The target is GrpE from the Patescibacteria group, a nucleotide exchange factor for the chaperone DnaK. The site spans a stretch of helix and neighbouring strands and loops.

Target sequence: MTKTNKTKKAISKTKDIATKSTIQSLQDRLNRSLADYANLEKRIENQRQLYATLAVTSLFDKLLTVLDDFFVVQNNIKNQGLDMALQKLSKFLASEGLEEIEAVGCQFDPATMDCVEVIRGKNNHVLAVRQKGYKLNGQIIRPVKVVVGQSNKKIQKS

Starting nanobody: QVQLVESGGGLVQAGDSLRLSCAASGRISSGSAMAWFRQAPGKEREFVAAISGSGFSTYYADSVRGRFTISKDNAKNTVNLRMNSLKSEDTAIYYCAADGSELGYLAIHESLYDYWGQGTQVTVSS

Computed backbone of the complex, before any changes:
């Protein structure tokens, strides 16, 4: 009786210690799983924002190519109907947040511009546009291609 | 055979207005960007104003902004420069220029224009 009671009490205490250790282990795993879930949620949201940006950029990249072609046609055909249609299209695109990057006469800004040619002229200023650039809701979706002046460029008059 | 012909120059008083016209002919596309440059005696030729091939975009030198207006009539293939509030500093030979490319984008440097007129004299007396 006394030996059996001591043995049951020792077994019960050992089981309580093991149970407490198991509970702590489960709590640690739960906390790690909650942290992993929070990290996964953050990563999923970041990935969703990236995909939305890429989808919009891809659509406008294709659209801007077509728009470039229409401006070339407008410049070579005298047509009031085409002018009116392109004005309507440009107004619509502006209402959706598309803005042309103003470049001619400005100082060169590598954040919004790609220099494709340098000629003699007013130093570090845009002298011409070679391809229109655009922002969408303030974000650059295509930089403007420009000709930049350099006051000492290539005039090697020796 | 001249491809660009300026007209409308002359002698005026300070504060007067004057309208220059440039007729483009033959090989110059109606979709070409066009510009006015000027050269005062003893000075380098300088940019005045430009207009895109479509006519929707314009750019002006700081010295003329607000006083001069460039416009384009693509049906007549002409470019005009309306000059208001003229000053003695505006006295110069005014040249019309046209870009030979079909893109028609604005350019403000003389080396970017392929075709040039003979020039028309504008003299502003005080």
């Amino acid at each position: 009786m006394t030996k059996t009671n001591k043995t049951k009490k020792a077994i019960s205490k050992t089981k309580d210690i093991a149970t407490k250790s198991t509970i702590q282990s489960l709590q640690d795993r739960l906390n790690r799983s909650l942290a992993d879930y929070a990290n996964l949620e953050k990563r999923i949201e970041n990935q969703r924002q990236l995909y939305a940006t890429l989808a919009v950029t891809s659509l406008f990249d294709k659209l801007l190519t077509v728009l470039d072609d229409f401006f070339v046609v407008q410049n070579n055909i005298k047509n009031q109907g085409l002018d009116m249609a392109l004005q309507k299209l440009s107004k619509f695109l502006a209402s959706e947040g598309l803005e042309e990057i103003e470049a001619v006469g400005c100082q060169f800004d590598p954040a919004t511009m790609d220099c494709v040619e340098v000629i003699r002229g007013k130093n570090n200023h845009v002298l011409a546009v070679r391809q229109k650039g655009y922002k969408l809701n303030g974000q650059i979706i295509r930089p403007v291609k420009v000709v930049v002046g350099q006051s000492n460029k290539k005039i090697q008059k020796s | 055979q001249v491809q660009l012909v300026e007209s409308g120059g002359g002698l005026v008083q300070a504060g007067d207005s004057l309208r220059l016209s440039c007729a483009a002919s033959g090989r110059i596309s109606s979709g070409s960007a066009m510009a006015w440059f000027r050269q005062a005696p003893g000075k380098e030729r300088e940019f005045v104003a430009a207009i895109s091939g479509s006519g929707f975009s314009t750019y002006y030198a700081d010295s003329v902004r607000g006083r001069f207006t460039i416009s384009k009539d693509n049906a007549k293939n002409t470019v005009n420069l309306r000059m208001n509030s003229l000053k003695s500093e505006d006295t110069a030979i005014y040249y019309c220029a046209a870009d030979g490319s079909e893109l028609g984008y604005l350019a403000i440097h003389e080396s970017l224009y392929d075709y040039w007129g003979q020039g028309t004299q504008v003299t502003v007396s005080s």

Residues are numbered sequentially along each chain, not by an antibody scheme. All structures and binding outcomes here are computed, not measured. Each candidate makes swaps in the best design so far and replaces it only by outranking it.

The nanobody's Tyr59, in CDR2, rests against target Val104 and Gly105. Is binding weaker or stronger with Y59E?

Result: Much weaker, by prediction, with no reliable bound structure. A charged glutamate is probably a poor substitute for a ring on this nonpolar patch.

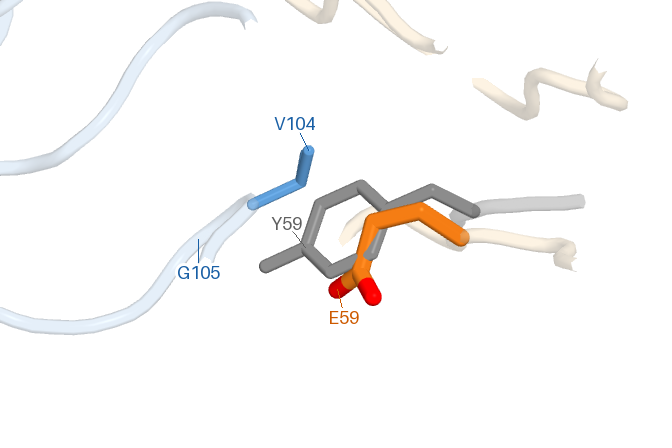
Y59E beside target Val104 and Gly105, with the old side chain gray, the new one orange and target residues blue. Throughout, dashed lines are the polar contacts of just the one model drawn; only those that persist from model to model count as bonds in the text.

In CDR3, Ile108 packs against target Val104 and Leu127 and hydrogen-bonds to Leu127, backbone to backbone. Would I108V strengthen the grip?

Result: No, the predicted grip weakens sharply, and the nanobody cannot be placed with confidence. Valine, one carbon shorter, may not fill the space between these hydrophobic residues.

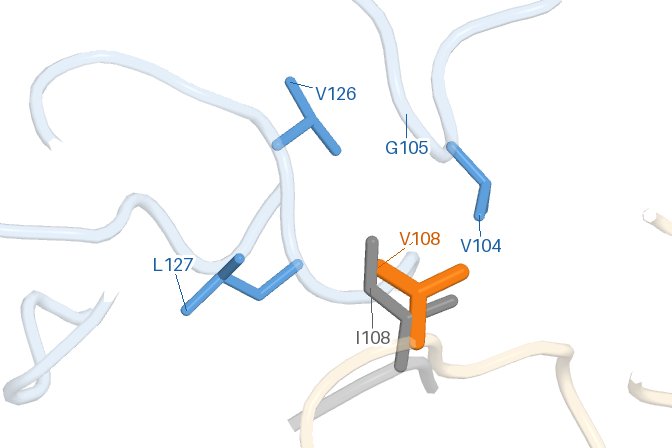
I108V with target Val104 and Leu127.

CDR2's Phe56 touches target Gln74, while CDR3's Tyr105 lies against target Val129, Arg130 and Lys132. Is F56Y with Y105R likely to harm binding?

Result: Yes, severe harm is predicted, and the binding mode becomes uncertain. Arginine may be repelled by Arg130 and Lys132, though either swap could be responsible.

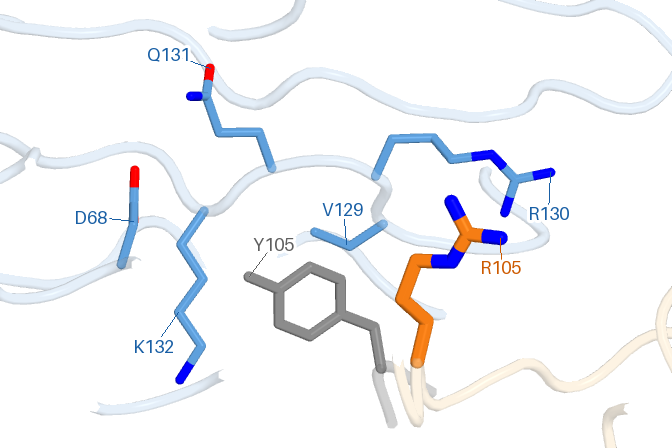
Y105R with target Val129, Arg130 and Lys132.

Y59P replaces the tyrosine that covers target Val104 and Gly105. Does this candidate retain, exceed or fall short of the binding of the best design so far?

Result: It is predicted to fall far short, with no dependable placement. Like glutamate, proline lacks the broad ring this patch seems to need, and it may also distort the backbone.

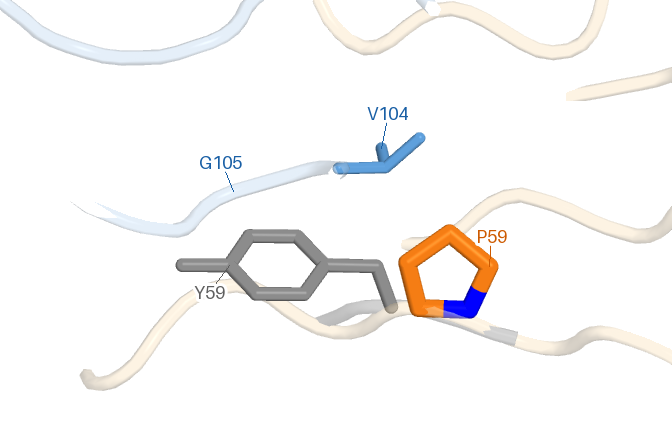
Y59P with target Val104 and Gly105.

F56Y alters the ring touching target Gln74, and I108Y replaces the isoleucine against target Val104 and Leu127. Should you worry about binding?

Result: Yes, it is predicted to worsen greatly, and no convincing complex emerges. Given the valine result, position 108 may need isoleucine's particular shape, but F56Y could contribute.

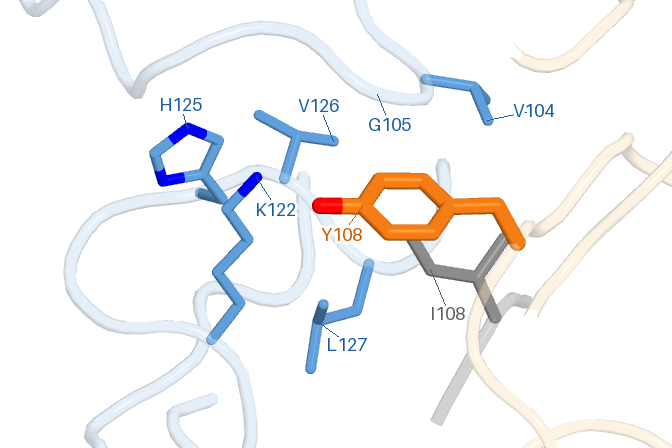
I108Y with target Val104 and Leu127.

CDR2's Gly53 grazes target Asn75, and CDR3's Ala107 sits against target Ala128. Weaker or stronger with G53N and A107S?

Result: Far weaker in the prediction, which settles on no clear arrangement. Asparagine might crowd the glycine's spot, or serine's hydroxyl might spoil a small nonpolar contact.

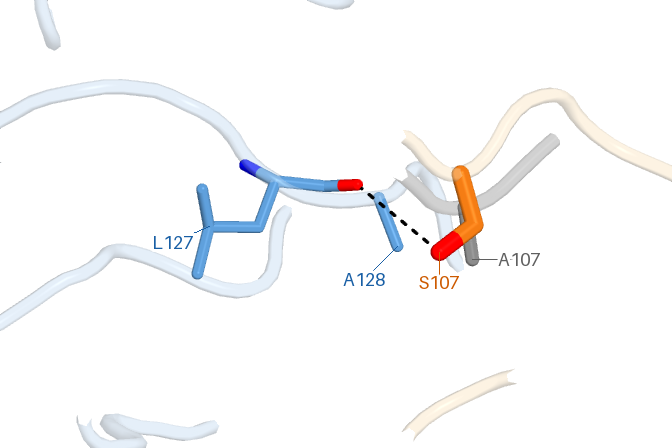
A107S with target Leu127 and Ala128.

Tyr105 meets target Val129, Arg130 and Lys132. Would Y105W tighten the nanobody's hold?

Result: No, the computed hold is much looser and the docking unreliable. Tryptophan's double ring may be too bulky here.

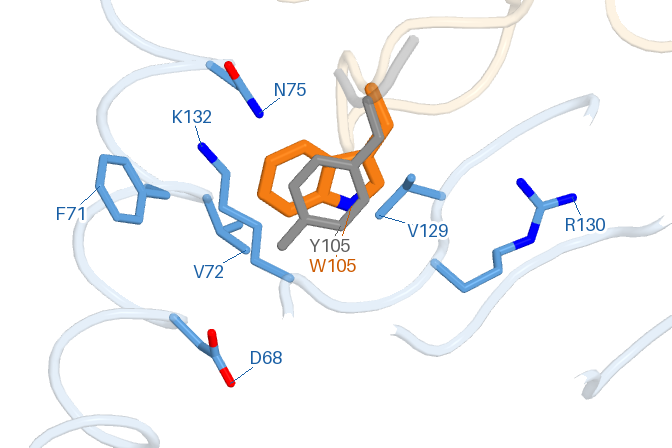
Y105W with target Val129, Arg130 and Lys132.

CDR1's Ser30 just brushes target Asn75, and CDR3's Leu112 nestles against target Ile119 and Leu127. Are S30Y and L112W together likely to be harmful?

Result: Yes, very harmful by prediction, leaving no trustworthy complex. Both add bulk, so crowding is plausible at either position.

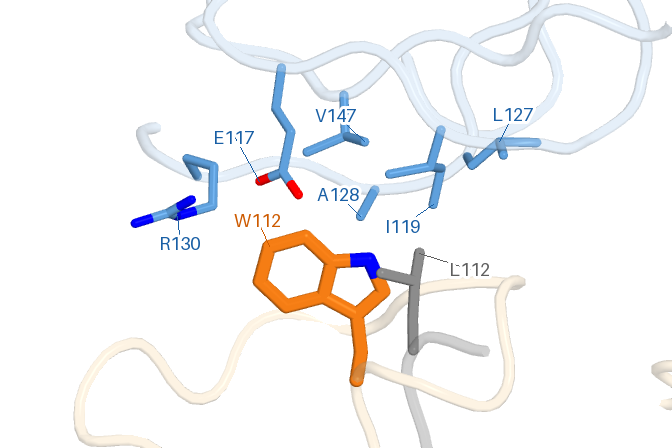
L112W with target Ile119 and Leu127.

G53E changes the glycine near target Asn75, and Y105W the tyrosine on target Val129, Arg130 and Lys132. Does the pair retain, exceed or fall short of the best design so far?

Result: Predicted binding falls far short, with the nanobody's position unresolved. Y105W alone already does this, so we learn only that G53E does not rescue it.

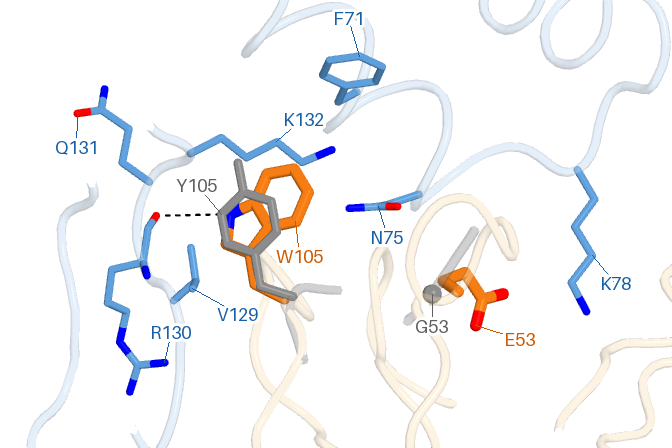
Y105W and G53E with target Asn75, Val129, Arg130 and Lys132.

CDR1's Gly31 forms a hydrogen bond between its backbone and that of target Asn75. Is G31F cause for concern?

Result: Yes, predicted binding worsens, and the bound structure is in doubt. Such a close backbone approach probably leaves little room for a ring.

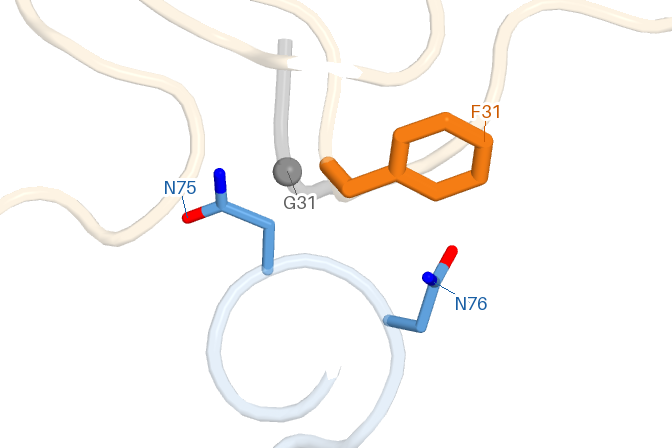
G31F with target Asn75 and Asn76.

In CDR3, Leu103 has a backbone hydrogen bond with target Asn75. Leu106 touches target Val104 and pairs its backbone with that of target Val129. Weaker or stronger with L103F and L106V?

Result: Weaker, as modelled. Phe103 keeps the Asn75 bond and gains packing against target Val72, while Val106 still touches Val104 but loses the Val129 bond. That loss may outweigh the gain, although the swaps are not tested separately.

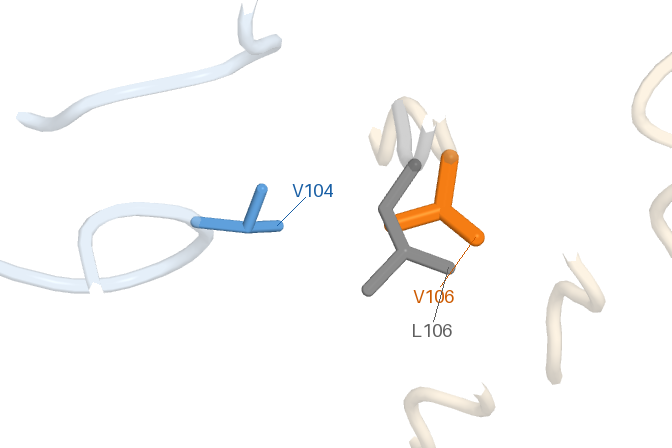
L106V with target Val104.

CDR3's Glu102 makes a backbone hydrogen bond with target Asn76. Would E102P strengthen the grip?

Result: Yes, predicted binding strengthens, and this becomes the best design so far. Pro102 has backbone hydrogen bonds with both Asn75 and Asn76. The nanobody's Gly31 still bonds to Asn75, though no longer backbone to backbone. Proline's rigidity may hold the loop in a shape that suits the helix.

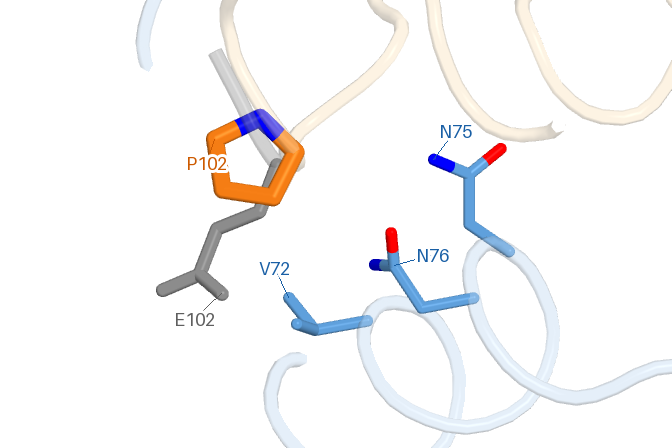
E102P with target Val72, Asn75 and Asn76.

With Pro102 carried forward, is Y105L likely to be harmful, given that the tyrosine packs against target Val129, Arg130 and Lys132?

Result: No, it is predicted to be roughly neutral, and Tyr105 stays. Leucine meets the same target residues. The nanobody also regains the Leu106 backbone bond to Val129 and the Ala107 packing against Ala128, both absent from the Pro102 design. A moderately sized, uncharged side chain seems sufficient here, aromatic or not.

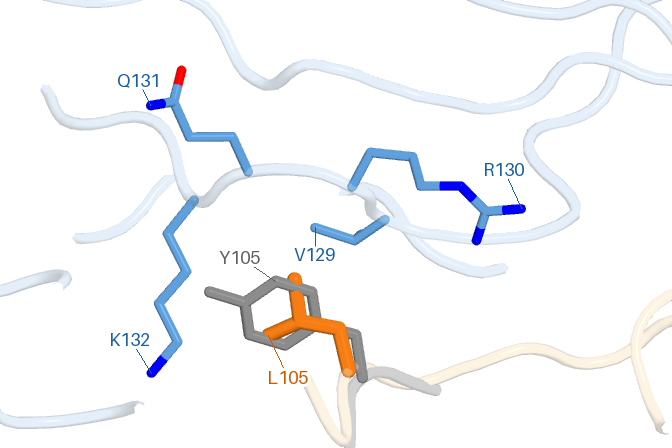
Y105L with target Val129, Arg130 and Lys132.

Gly53 lies at the edge of target Asn75, and Leu106 leans on target Val104. Does G53I with L106I retain, exceed or fall short of the best design so far?

Result: It falls far short in the prediction, without a credible bound arrangement. Position 53 may lack room for a side chain, or position 106 may dislike branching next to the backbone, which isoleucine shares with valine. Neither swap is isolated.

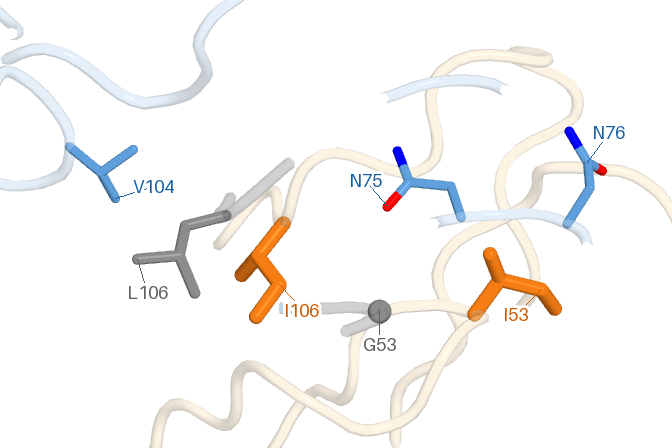
L106I and G53I with target Asn75, Asn76 and Val104.

Leu103 now only skims target Val72, Asn75 and Arg130, as Ala107 does target Leu127 and Ala128. Should L103E with A107G worry you?

Result: Yes, binding is expected to worsen. Glu103 lightly touches Val72, Asn75 and Asn76, Gly107 keeps the same faint contacts, and the nanobody's Tyr105 loses its packing against Val129. The new charge or glycine's flexibility may unsettle the loop.

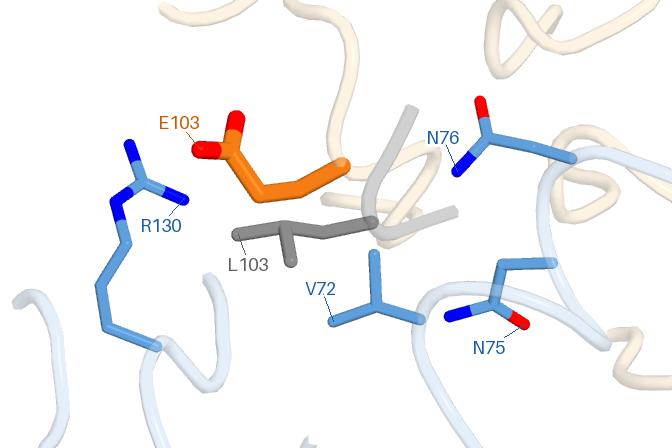
L103E with target Val72, Asn75, Asn76 and Arg130.

Pro102 hydrogen-bonds through its backbone to target Asn75 and Asn76. Weaker or stronger with P102F?

Result: Much weaker, by prediction. Phe102 keeps only the Asn76 bond, and the nanobody's Gly31 also loses its bond to Asn75. Proline's constraint is gone, and the bulky ring may push the loops away from Asn75.

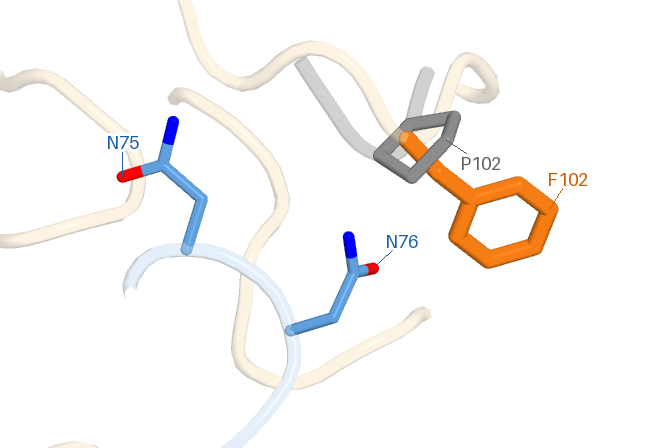
P102F with target Asn75 and Asn76.

CDR2's Ser54 has a backbone hydrogen bond with target Asn75, and Leu103 makes glancing contact with target Val72, Asn75 and Arg130. Would S54K with L103Q strengthen the grip?

Result: Yes, predicted binding strengthens greatly, and both swaps are kept. Lys54 retains the backbone bond, packs along target Gln74 and Asn75, and forms a salt bridge with target Asp83. Gln103 only brushes Val72 and Asn75. Lysine's reach and charge offer a plausible explanation, but the gain belongs to the pair.

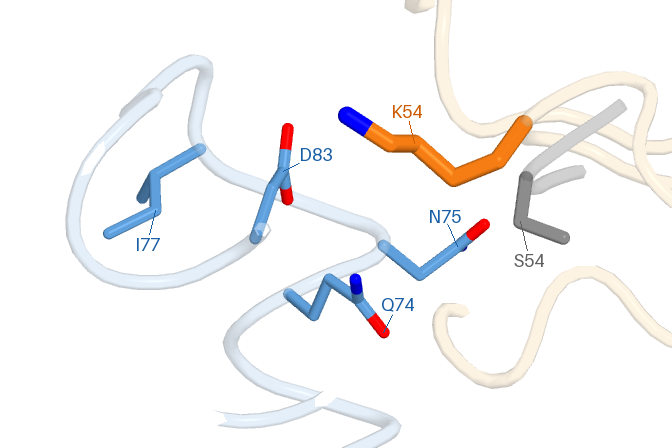
S54K with target Gln74, Asn75, Ile77 and Asp83.

The best design overall carries S54K, E102P and L103Q. It is predicted to bind far better than the starting nanobody, with a confidently modelled interface.

Final sequence: QVQLVESGGGLVQAGDSLRLSCAASGRISSGSAMAWFRQAPGKEREFVAAISGKGFSTYYADSVRGRFTISKDNAKNTVNLRMNSLKSEDTAIYYCAADGSPQGYLAIHESLYDYWGQGTQVTVSS

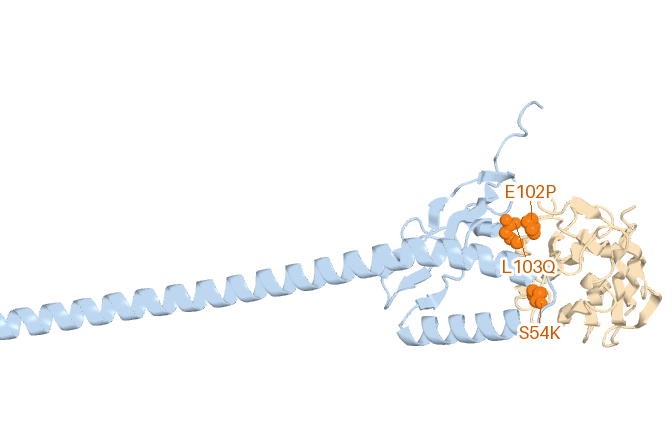
The final complex, with the target pale blue, the nanobody pale orange and the side chains that differ from the start as orange spheres.

Along the target's helix, the predictions favor backbone hydrogen bonds to Asn75 and Asn76, supplied by the nanobody's small Gly31, rigid Pro102 and Lys54. That lysine, tested only alongside Gln103, also offers a positive charge to target Asp83.

On the strands and loops, they favor closely fitted, largely hydrophobic side chains. The nanobody's Tyr59, Leu106 and Ile108 cover target Val104, while Ile108, His109 and Leu112 surround target Leu127. His109 and Leu112 also meet target Ile119, and hydrogen bonds tie Ile108 to the backbone of Leu127 and His109 to that of target Arg120. Tyrosine or leucine suits nanobody position 105, against target Val129, Arg130 and Lys132.

The predictions argue against glutamate or proline at nanobody position 59, valine at 108, tryptophan at 105, and phenylalanine at 31 or 102. Replacing Gly53, Phe56, Leu106, Ala107 or Leu112 also fares poorly, but only in paired swaps, so those warnings are less certain.